Scientist: The starting design is a nanobody against a bacterial EthD family reductase. How does it sit?

The target sequence is: MKEGRYLWLVTSKAAPGKEEEYNKWYDQHVATFFKFPGLKRVVRNRCYQPMQNPDSCPQYVVIYEFDKKEDLEVFVKSDAAEAARKEFEEGWKGFGDFLWSGWYEPVKKLER

The starting nanobody is: QVQLVESGGGLVQPRGSLRLSCAASGFTYPILFSSWYRQAPGKEREMVSTIDNYLGVINYSDSVKGRFTISRDNAKNTVYLHMNSLKPEDTAVYYCNARNSRGNPWGQGTQVTVSS

In silico complex, binder last:
């Protein structure tokens, strides 16, 4: 990609004893979002080693990547996003907690 | 203990304006969806407006579109409904609703009366 990507970061954690159920649901959830063609990449990441402030380190972060700001703006009104919203409303069974999220614009890119 | 408290209702003339507030307290995890509903005498409770903090999308029912505006002040953990061009048909008890990963509580409601 010629520029850095626009990101949507969503952080969360699984409820105690519910991590398998939480991950199964979330794996489908990101796949539902991924039906939007402008969503170029999604990675679900599990924290394996917290650093300075372990209690404030999210257990999971999902990184949604878009080439342009406009793609993200279209995305949130898309059929894929609406399907994912319904998925949450109908299927979330308390197996985890959302912590924080935000949209990030690129400021500097280095690439090998 | 999670709690939602509506305020700002009252008696208003047709074509008047009101601002409703929904103050949230006791939430440990972020509110993902906030909504205003209303219930008129003898009618079912109906959706008025929803703010989706998960995707950043705002929706309105057709009956209020263009007249009502929902907004959120995250610092105050408060959701507002700005109601303009009020009609007698807008008379109802207005309820706020919030949902996060743990629950989906309702407020107690605030009465809005638009004189006929």
């Amino acid at each position: 990609m010629k520029e850095g990507r626009y990101l949507w970061l969503v952080t969360s954690k699984a409820a105690p004893g519910k991590e398998e159920e939480y991950n199964k649901w979330y794996d489908q959830h990101v796949a539902t979002f991924f039906k939007f063609p402008g969503l170029k990449r999604v990675v679900r990441n599990r924290c394996y080693q917290p650093m300075q402030n372990p209690d404030s380190c999210p257990q999971y972060v999902v990184i949604y990547e878009f080439d342009k700001k406009e793609d993200l703006e279209v995305f949130v009104k898309s059929d894929a996003a609406e399907a994912a919203r319904k998925e949450f409303e109908e299927g979330w069974k308390g197996f985890g907690d959302f912590l924080w999220s935000g949209w990030y614009e690129p400021v500097k890119k280095l690439e090998r | 203990q999670v709690q939602l408290v509506e305020s700002g209702g009252g008696l208003v003339q047709p074509r008047g304006s009101l601002r409703l507030s929904c103050a949230a307290s006791g939430f440990t995890y972020p509110i993902l969806f906030s909504s205003w509903y209303r219930q008129a005498p003898g009618k079912e409770r109906e959706m008025v407006s929803t703010i989706d903090n998960y995707l950043g999308v705002i929706n309105y029912s057709d009956s209020v579109k263009g007249r009502f505006t929902i907004s959120r002040d995250n610092a105050k953990n408060t959701v507002y409904l700005h109601m303009n061009s009020l009609k007698p048909e807008d008379t109802a008890v207005y309820y706020c609703n919030a949902r996060n990963s743990r629950g989906n509580p309702w407020g107690q409601g605030t009465q809005v009366t638009v004189s006929s």

Colleague: All structures and outcomes here are computed, with nothing measured at the bench. Numbering is sequential along each chain, without an antibody scheme.

The binder's CDR2 puts Y54 and L55 among the target's W8, F33 and neighbouring hydrophobic residues. CDR1 covers the target's K13, F88, F98 and L99, while CDR3 reaches its E89, W92 and D97.

Scientist: What happens with L to Q at position 32 and F to M at position 33 in CDR1, plus V to P at position 57 in CDR2?

Colleague: That mutant ranks worse than the start, our incumbent. The pose shifts, and binder residue 32 leaves the target's F88 and F98 for R85 and E89. Residue 33 loses its hold on R85 and F88, while proline still meets V76. Lost hydrophobic packing may be responsible.

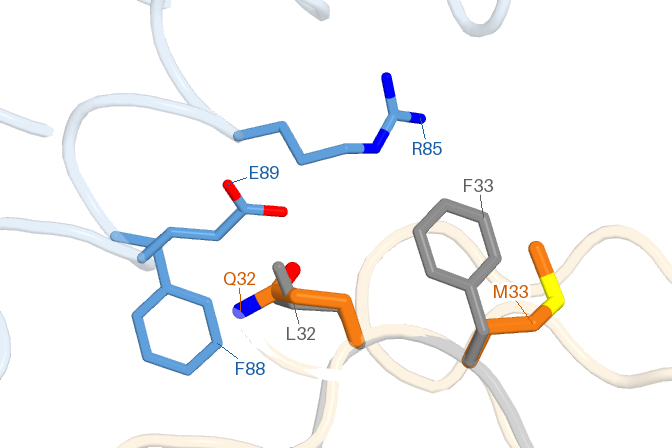
L to Q at position 32 and F to M at position 33 near target R85, F88 and E89, the old binder laid onto the new pose, with old side chains gray, new ones orange and target residues blue. These views use one predicted model apiece and draw its polar contacts as dashes; a bond that most other predictions lack is treated as absent in the text.

Scientist: And P to L at position 30, F to Y at position 33 and L to W at position 55?

Colleague: It is predicted to bind far more weakly, with no reliable placement. The binder's P30 normally rests on target L99, and its L55 fits among target W8, F33, V76 and A81. Tryptophan may crowd that space, though the edits cannot be separated.

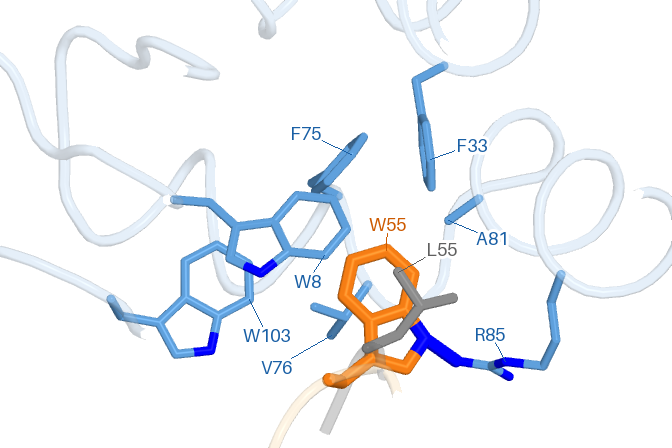
L to W at position 55, with target W8, F33, V76 and A81.

Scientist: What about F to R at position 33, Y to A at position 54 and R to N at position 102?

Colleague: They are predicted to destabilize the complex greatly, and no clear pose emerges. They remove two rings that pack against the target, plus the CDR3 salt bridge to target D97.

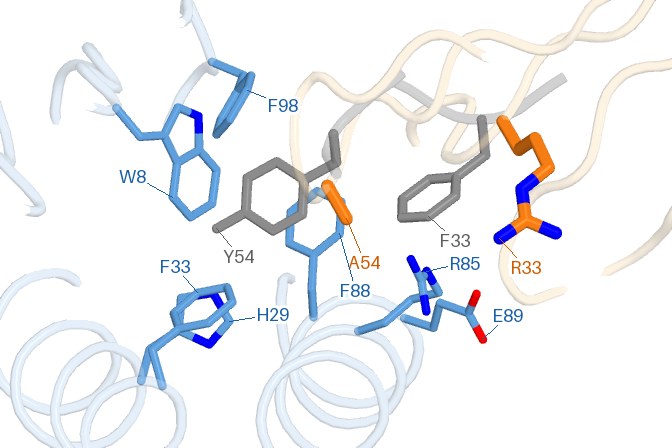
Y to A at position 54 and F to R at position 33, with target W8, H29, R85 and F88.

Scientist: Take L to M at position 32, Y to K at position 54 and S to G at position 101.

Colleague: Expect a much weaker binder, without a trustworthy pose. Lysine would bring charge into an aromatic pocket, and glycine lacks the hydroxyl that bonds to target D97. Either could contribute.

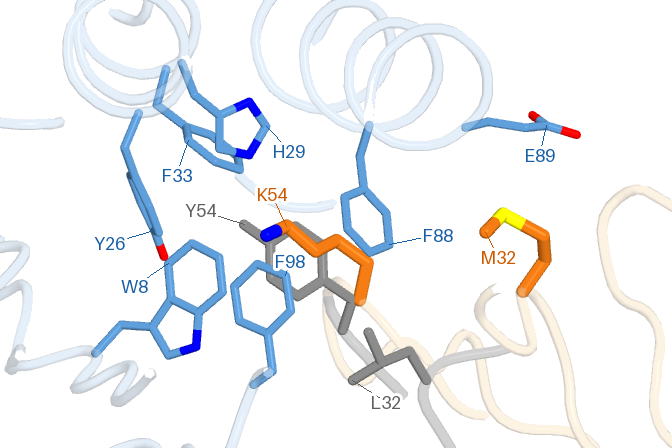
Y to K at position 54 and L to M at position 32, with target W8, F33, F88 and F98.

Scientist: How about Y to I at position 54, R to Y at position 99 and S to G at position 101?

Colleague: This ranks far worse, with its placement unresolved. The binder gives up the tyrosine in the pocket, the serine's hydroxyl and the arginine lying along target F88 and E89, so no single cause stands out.

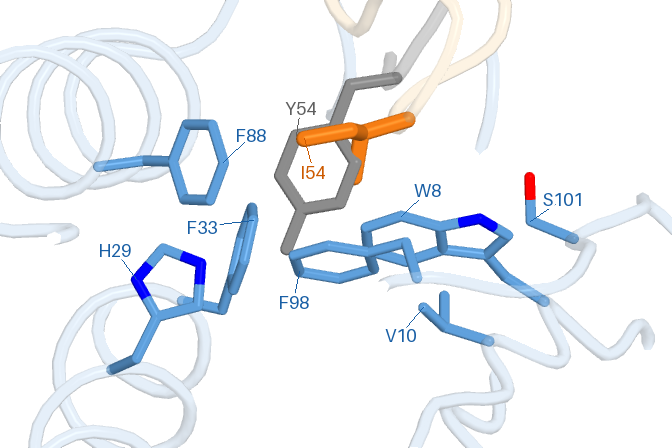
Y to I at position 54, with target W8, V10, H29 and F98.

Scientist: And Y to F at position 54 alone?

Colleague: It is predicted to be harmful. The binder's tyrosine hydrogen-bonds to target H29 and packs against W8, H29, F33 and F98. Phenylalanine keeps only F33, in an altered pose. The hydroxyl probably helps seat a ring here.

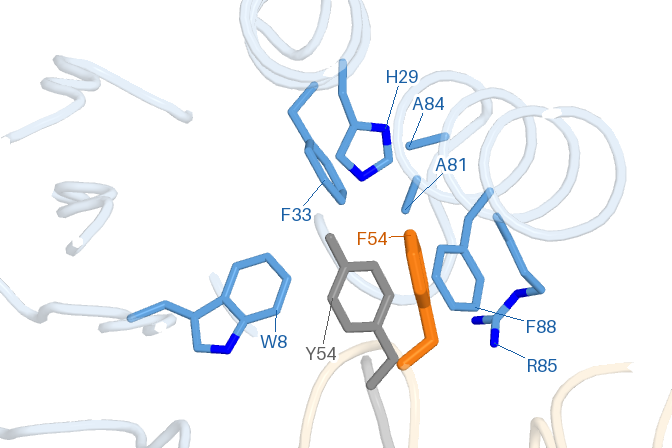
Y to F at position 54, with target W8, H29 and F33.

Scientist: Suppose Y to F at position 54 comes with R to H at position 99 and R to K at position 102.

Colleague: The mutant is predicted to bind much more weakly and finds no dependable pose. Lysine keeps the charge facing target D97, but replacing both CDR3 arginines seems to compound the loss.

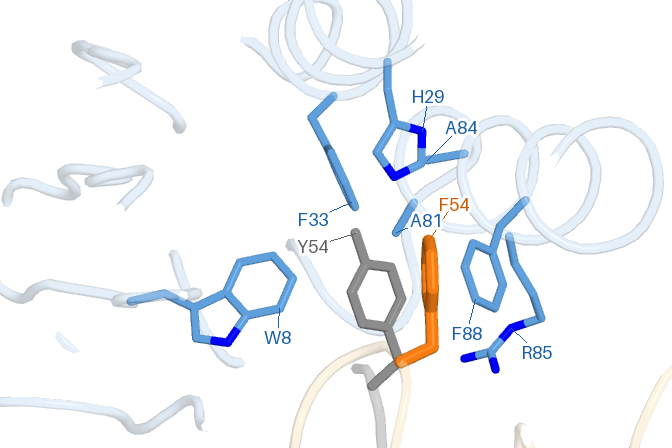
Y to F at position 54, with target H29, F33 and F88.

Scientist: What of P to E at position 30, L to F at position 55 and R to S at position 99?

Colleague: It ranks far worse, with no convincing pose. Glutamate puts charge where proline meets target L99, phenylalanine enlarges a well-surrounded leucine, and serine has little of arginine's reach toward target E89. Their shares are unknown.

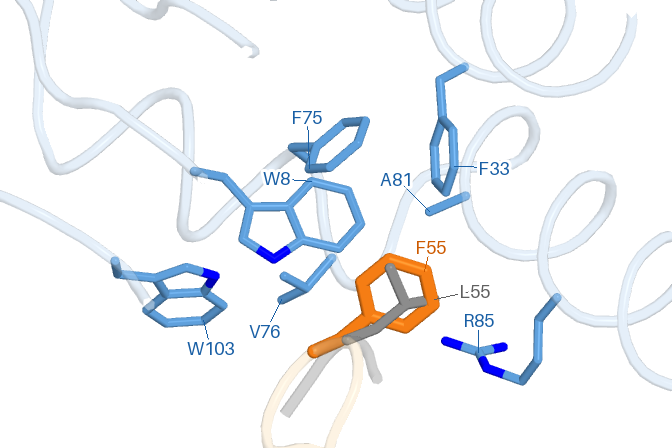
L to F at position 55, with target W8, F33, F75 and V76.

Scientist: And P to F at position 30, L to F at position 32 and G to E at position 103?

Colleague: A weaker binder is expected, and its placement is uncertain. The new CDR1 rings may be too bulky against target F88, F98 and L99. The binder's G103, in CDR3, has no lasting contact to lose.

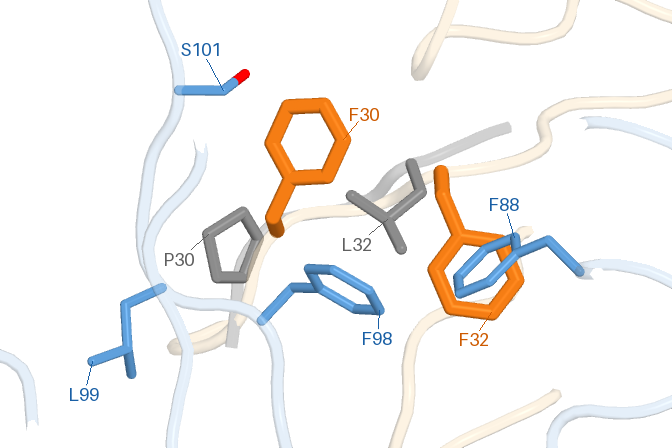
P to F at position 30 and L to F at position 32, with target F88, F98 and L99.

Scientist: How do D to F at position 52, S to Y at position 101 and R to I at position 102 fare?

Colleague: They are predicted to be very harmful, leaving no credible pose. The binder's D52, in CDR2, only grazes target R85. The likelier cost is in CDR3, which loses the side chains that bond to target D97.

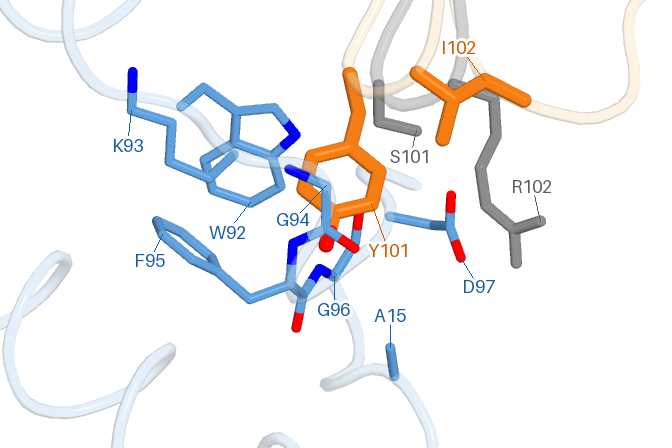
S to Y at position 101 and R to I at position 102 near target W92 and D97, the mutant laid onto the earlier pose.

Scientist: What about D to W at position 52, Y to L at position 54 and N to E at position 59?

Colleague: These CDR2 edits are predicted to stabilize the complex, and the mutant becomes the incumbent. Tryptophan packs against target F33, A84, R85 and F88. Leucine gives up target H29 but packs on F88 and F98, while its backbone hydrogen-bonds to the target's strand residues W8 and S101. Glutamate, replacing an unengaged asparagine, forms a salt bridge with target R85, despite the like charge of E82 nearby.

Elsewhere, the binder's L55 gains target F75, and its Y29 loses target K13 and L99. The loop appears to reseat, and no one edit can take the credit.

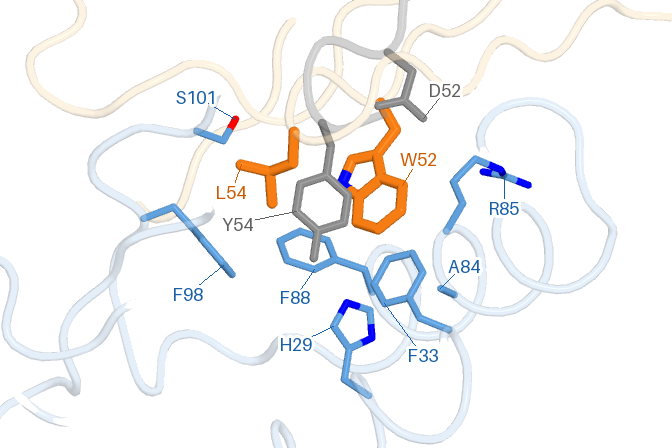
Y to L at position 54 and D to W at position 52, with target F33, R85, F88 and F98.

Scientist: On that incumbent, what does G to M at position 56 do?

Colleague: It ranks about the same and is not kept. Glycine just brushes target V76, and methionine finds no stable partner, so its bulk apparently goes unused.

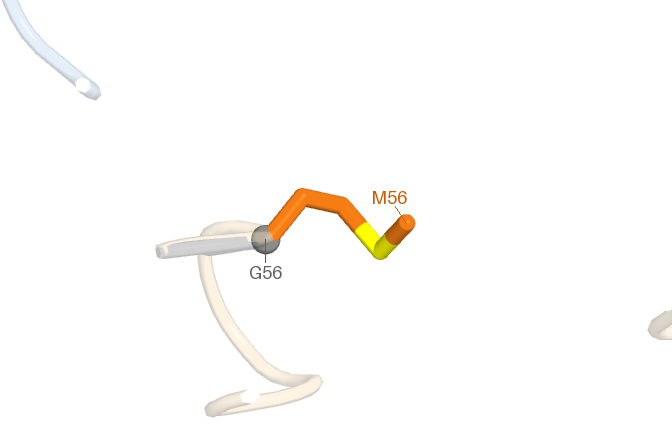
G to M at position 56, with no target residue close enough to draw.

Scientist: And R to E at position 99?

Colleague: That is predicted to be harmless, without gain, so arginine stays. Glutamate loses the packing on target E89 and the hydrogen bond to its backbone, which suggests those contacts matter little in this design.

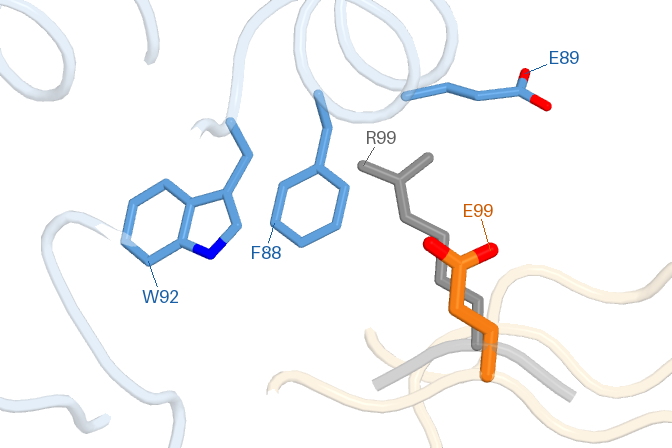
R to E at position 99, with target F88, E89 and W92.

Scientist: What about V to G at position 57?

Colleague: It is predicted to bind more tightly and takes over as incumbent. Valine rests on target R85 by this point, whereas glycine merely skims V76. The binder's Y29 regains target K13, and its S101 trades a hydrogen bond to target D97 for one to the backbone of F98. Glycine's small size or flexibility may let the loops settle better.

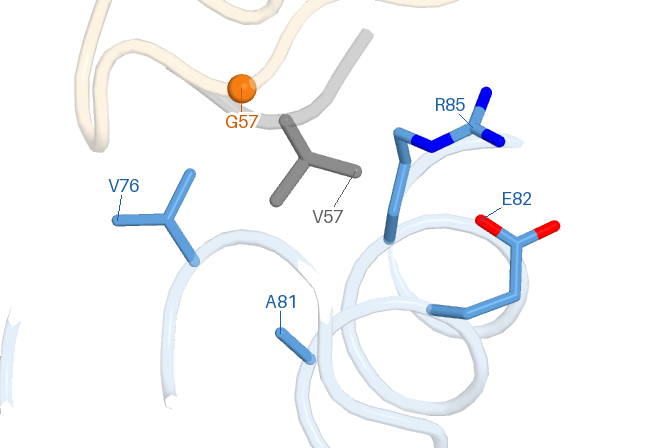
V to G at position 57, with target V76, A81, E82 and R85.

Scientist: Then T to I at position 50, R to A at position 99 and N to T at position 100?

Colleague: The mutant ranks far worse. Isoleucine in CDR2 hardly reaches target E89, alanine loses arginine's contacts there, and binder residue 100 has no steady partner either way. The binder's Y29 lets go of target K13 and D97. Since replacing arginine was tolerated earlier, the local contacts explain this drop poorly.

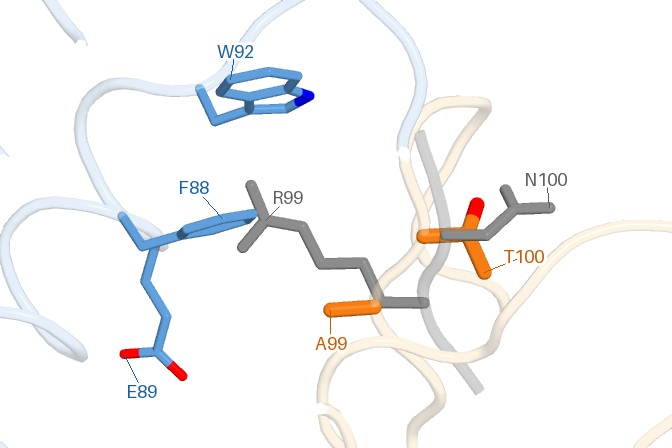
R to A at position 99 and N to T at position 100, with target F88, E89 and W92.

Scientist: And T to I at position 50 with W to N at position 52 and G to E at position 103?

Colleague: This is expected to be a stronger binder and is the new incumbent. Isoleucine packs on target R85, where threonine had no partner. Asparagine drops tryptophan's contacts with target F33, A84 and R85, and glutamate stays unengaged. The binder's L54 gains target V10, its R99 gains F88, and its S101 backbone bonds to W92, though CDR1 sheds some packing. Removing bulk may let CDR2 sit deeper, but no edit is isolated.

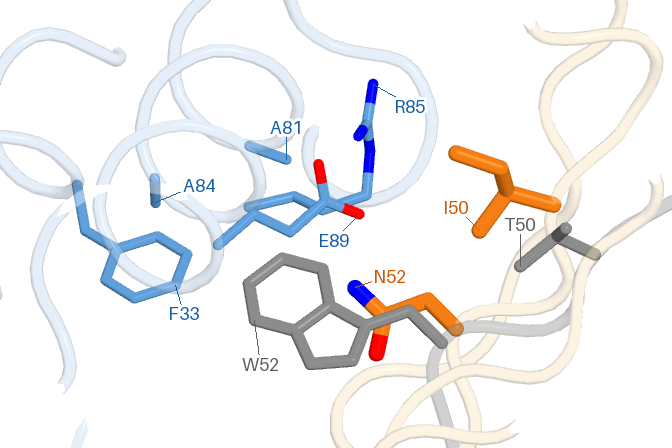
W to N at position 52 and T to I at position 50, with target F33, A84 and R85.

Scientist: What follows from L to D at position 55, R to Y at position 99 and S to A at position 101?

Colleague: They are predicted to destabilize the complex severely, and no firm pose remains. Aspartate would put charge where leucine packs against target W8, F75 and V76, a plausible cause. Alanine also removes the hydroxyl that bonds to the backbone of target F98.

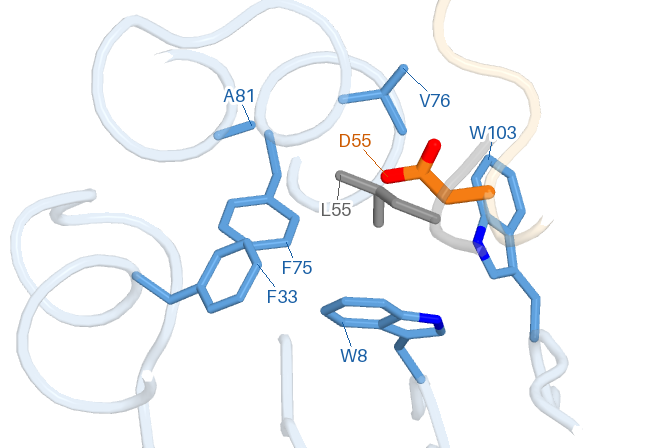
L to D at position 55 near target W8, F75 and V76, the mutant laid onto the earlier pose.

Scientist: And N to L at position 53, L to V at position 55 and G to L at position 56?

Colleague: It is predicted to bind far more weakly. Valine keeps target W8 and V76 but loses F75 and the backbone bond to W103, while the binder's L54 loses target V10. Neither new leucine gains real packing. Valine may be too short, though its neighbours could also distort the loop.

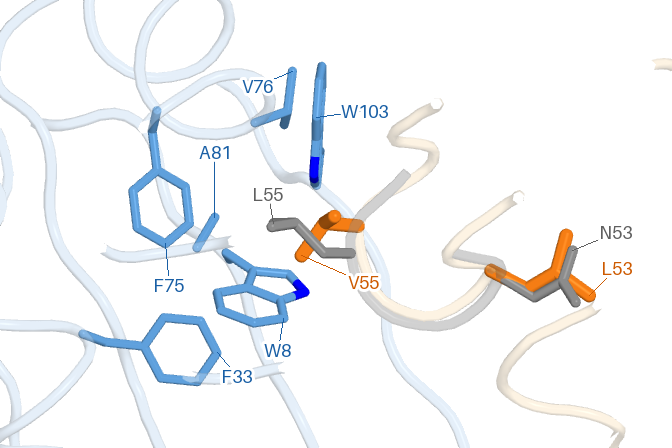
L to V at position 55 and N to L at position 53, with target W8, F75, V76 and W103.

Scientist: Which design is best overall?

Colleague: The incumbent, carrying I50, N52, L54, G57, E59 and E103. It ranks far better than the start, with moderate confidence in its predicted interface.

Its sequence is: QVQLVESGGGLVQPRGSLRLSCAASGFTYPILFSSWYRQAPGKEREMVSIINNLLGGIEYSDSVKGRFTISRDNAKNTVYLHMNSLKPEDTAVYYCNARNSRENPWGQGTQVTVSS

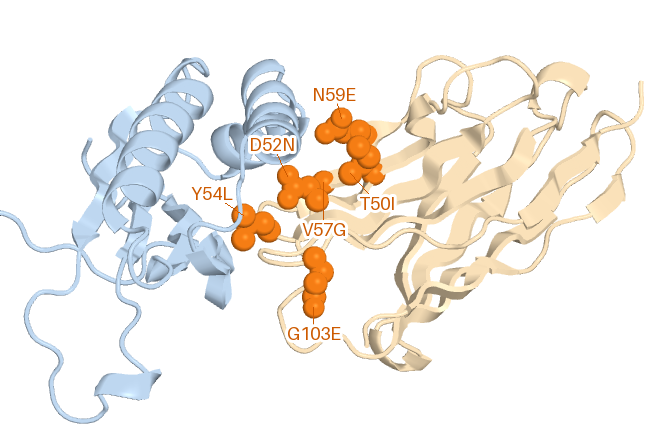
The whole final complex, target pale blue and binder pale orange, with side chains that differ from the start as orange spheres.

Scientist: So what does this target want?

Colleague: The predictions favor leucines at binder positions 54 and 55, filling the hydrophobic site around target W8, V10, F75, V76 and F98 while their backbone bonds to the target's strands. They favor glycine at binder position 57, with I50 and acidic E59 meeting target R85. The binder's L32 and F33 supply hydrophobic cover for target F88, and its small, polar S101 and basic R102 engage the stretch from target W92 to F98. Binder positions 56 and 99 tolerate the single edits tried.

They disfavor phenylalanine at binder position 54 in the starting design. More tentatively, since these edits come in groups, they argue against charge at position 54 or 55, resizing L55, enlarging P30 or L32, and removing the side chains that bond around target D97.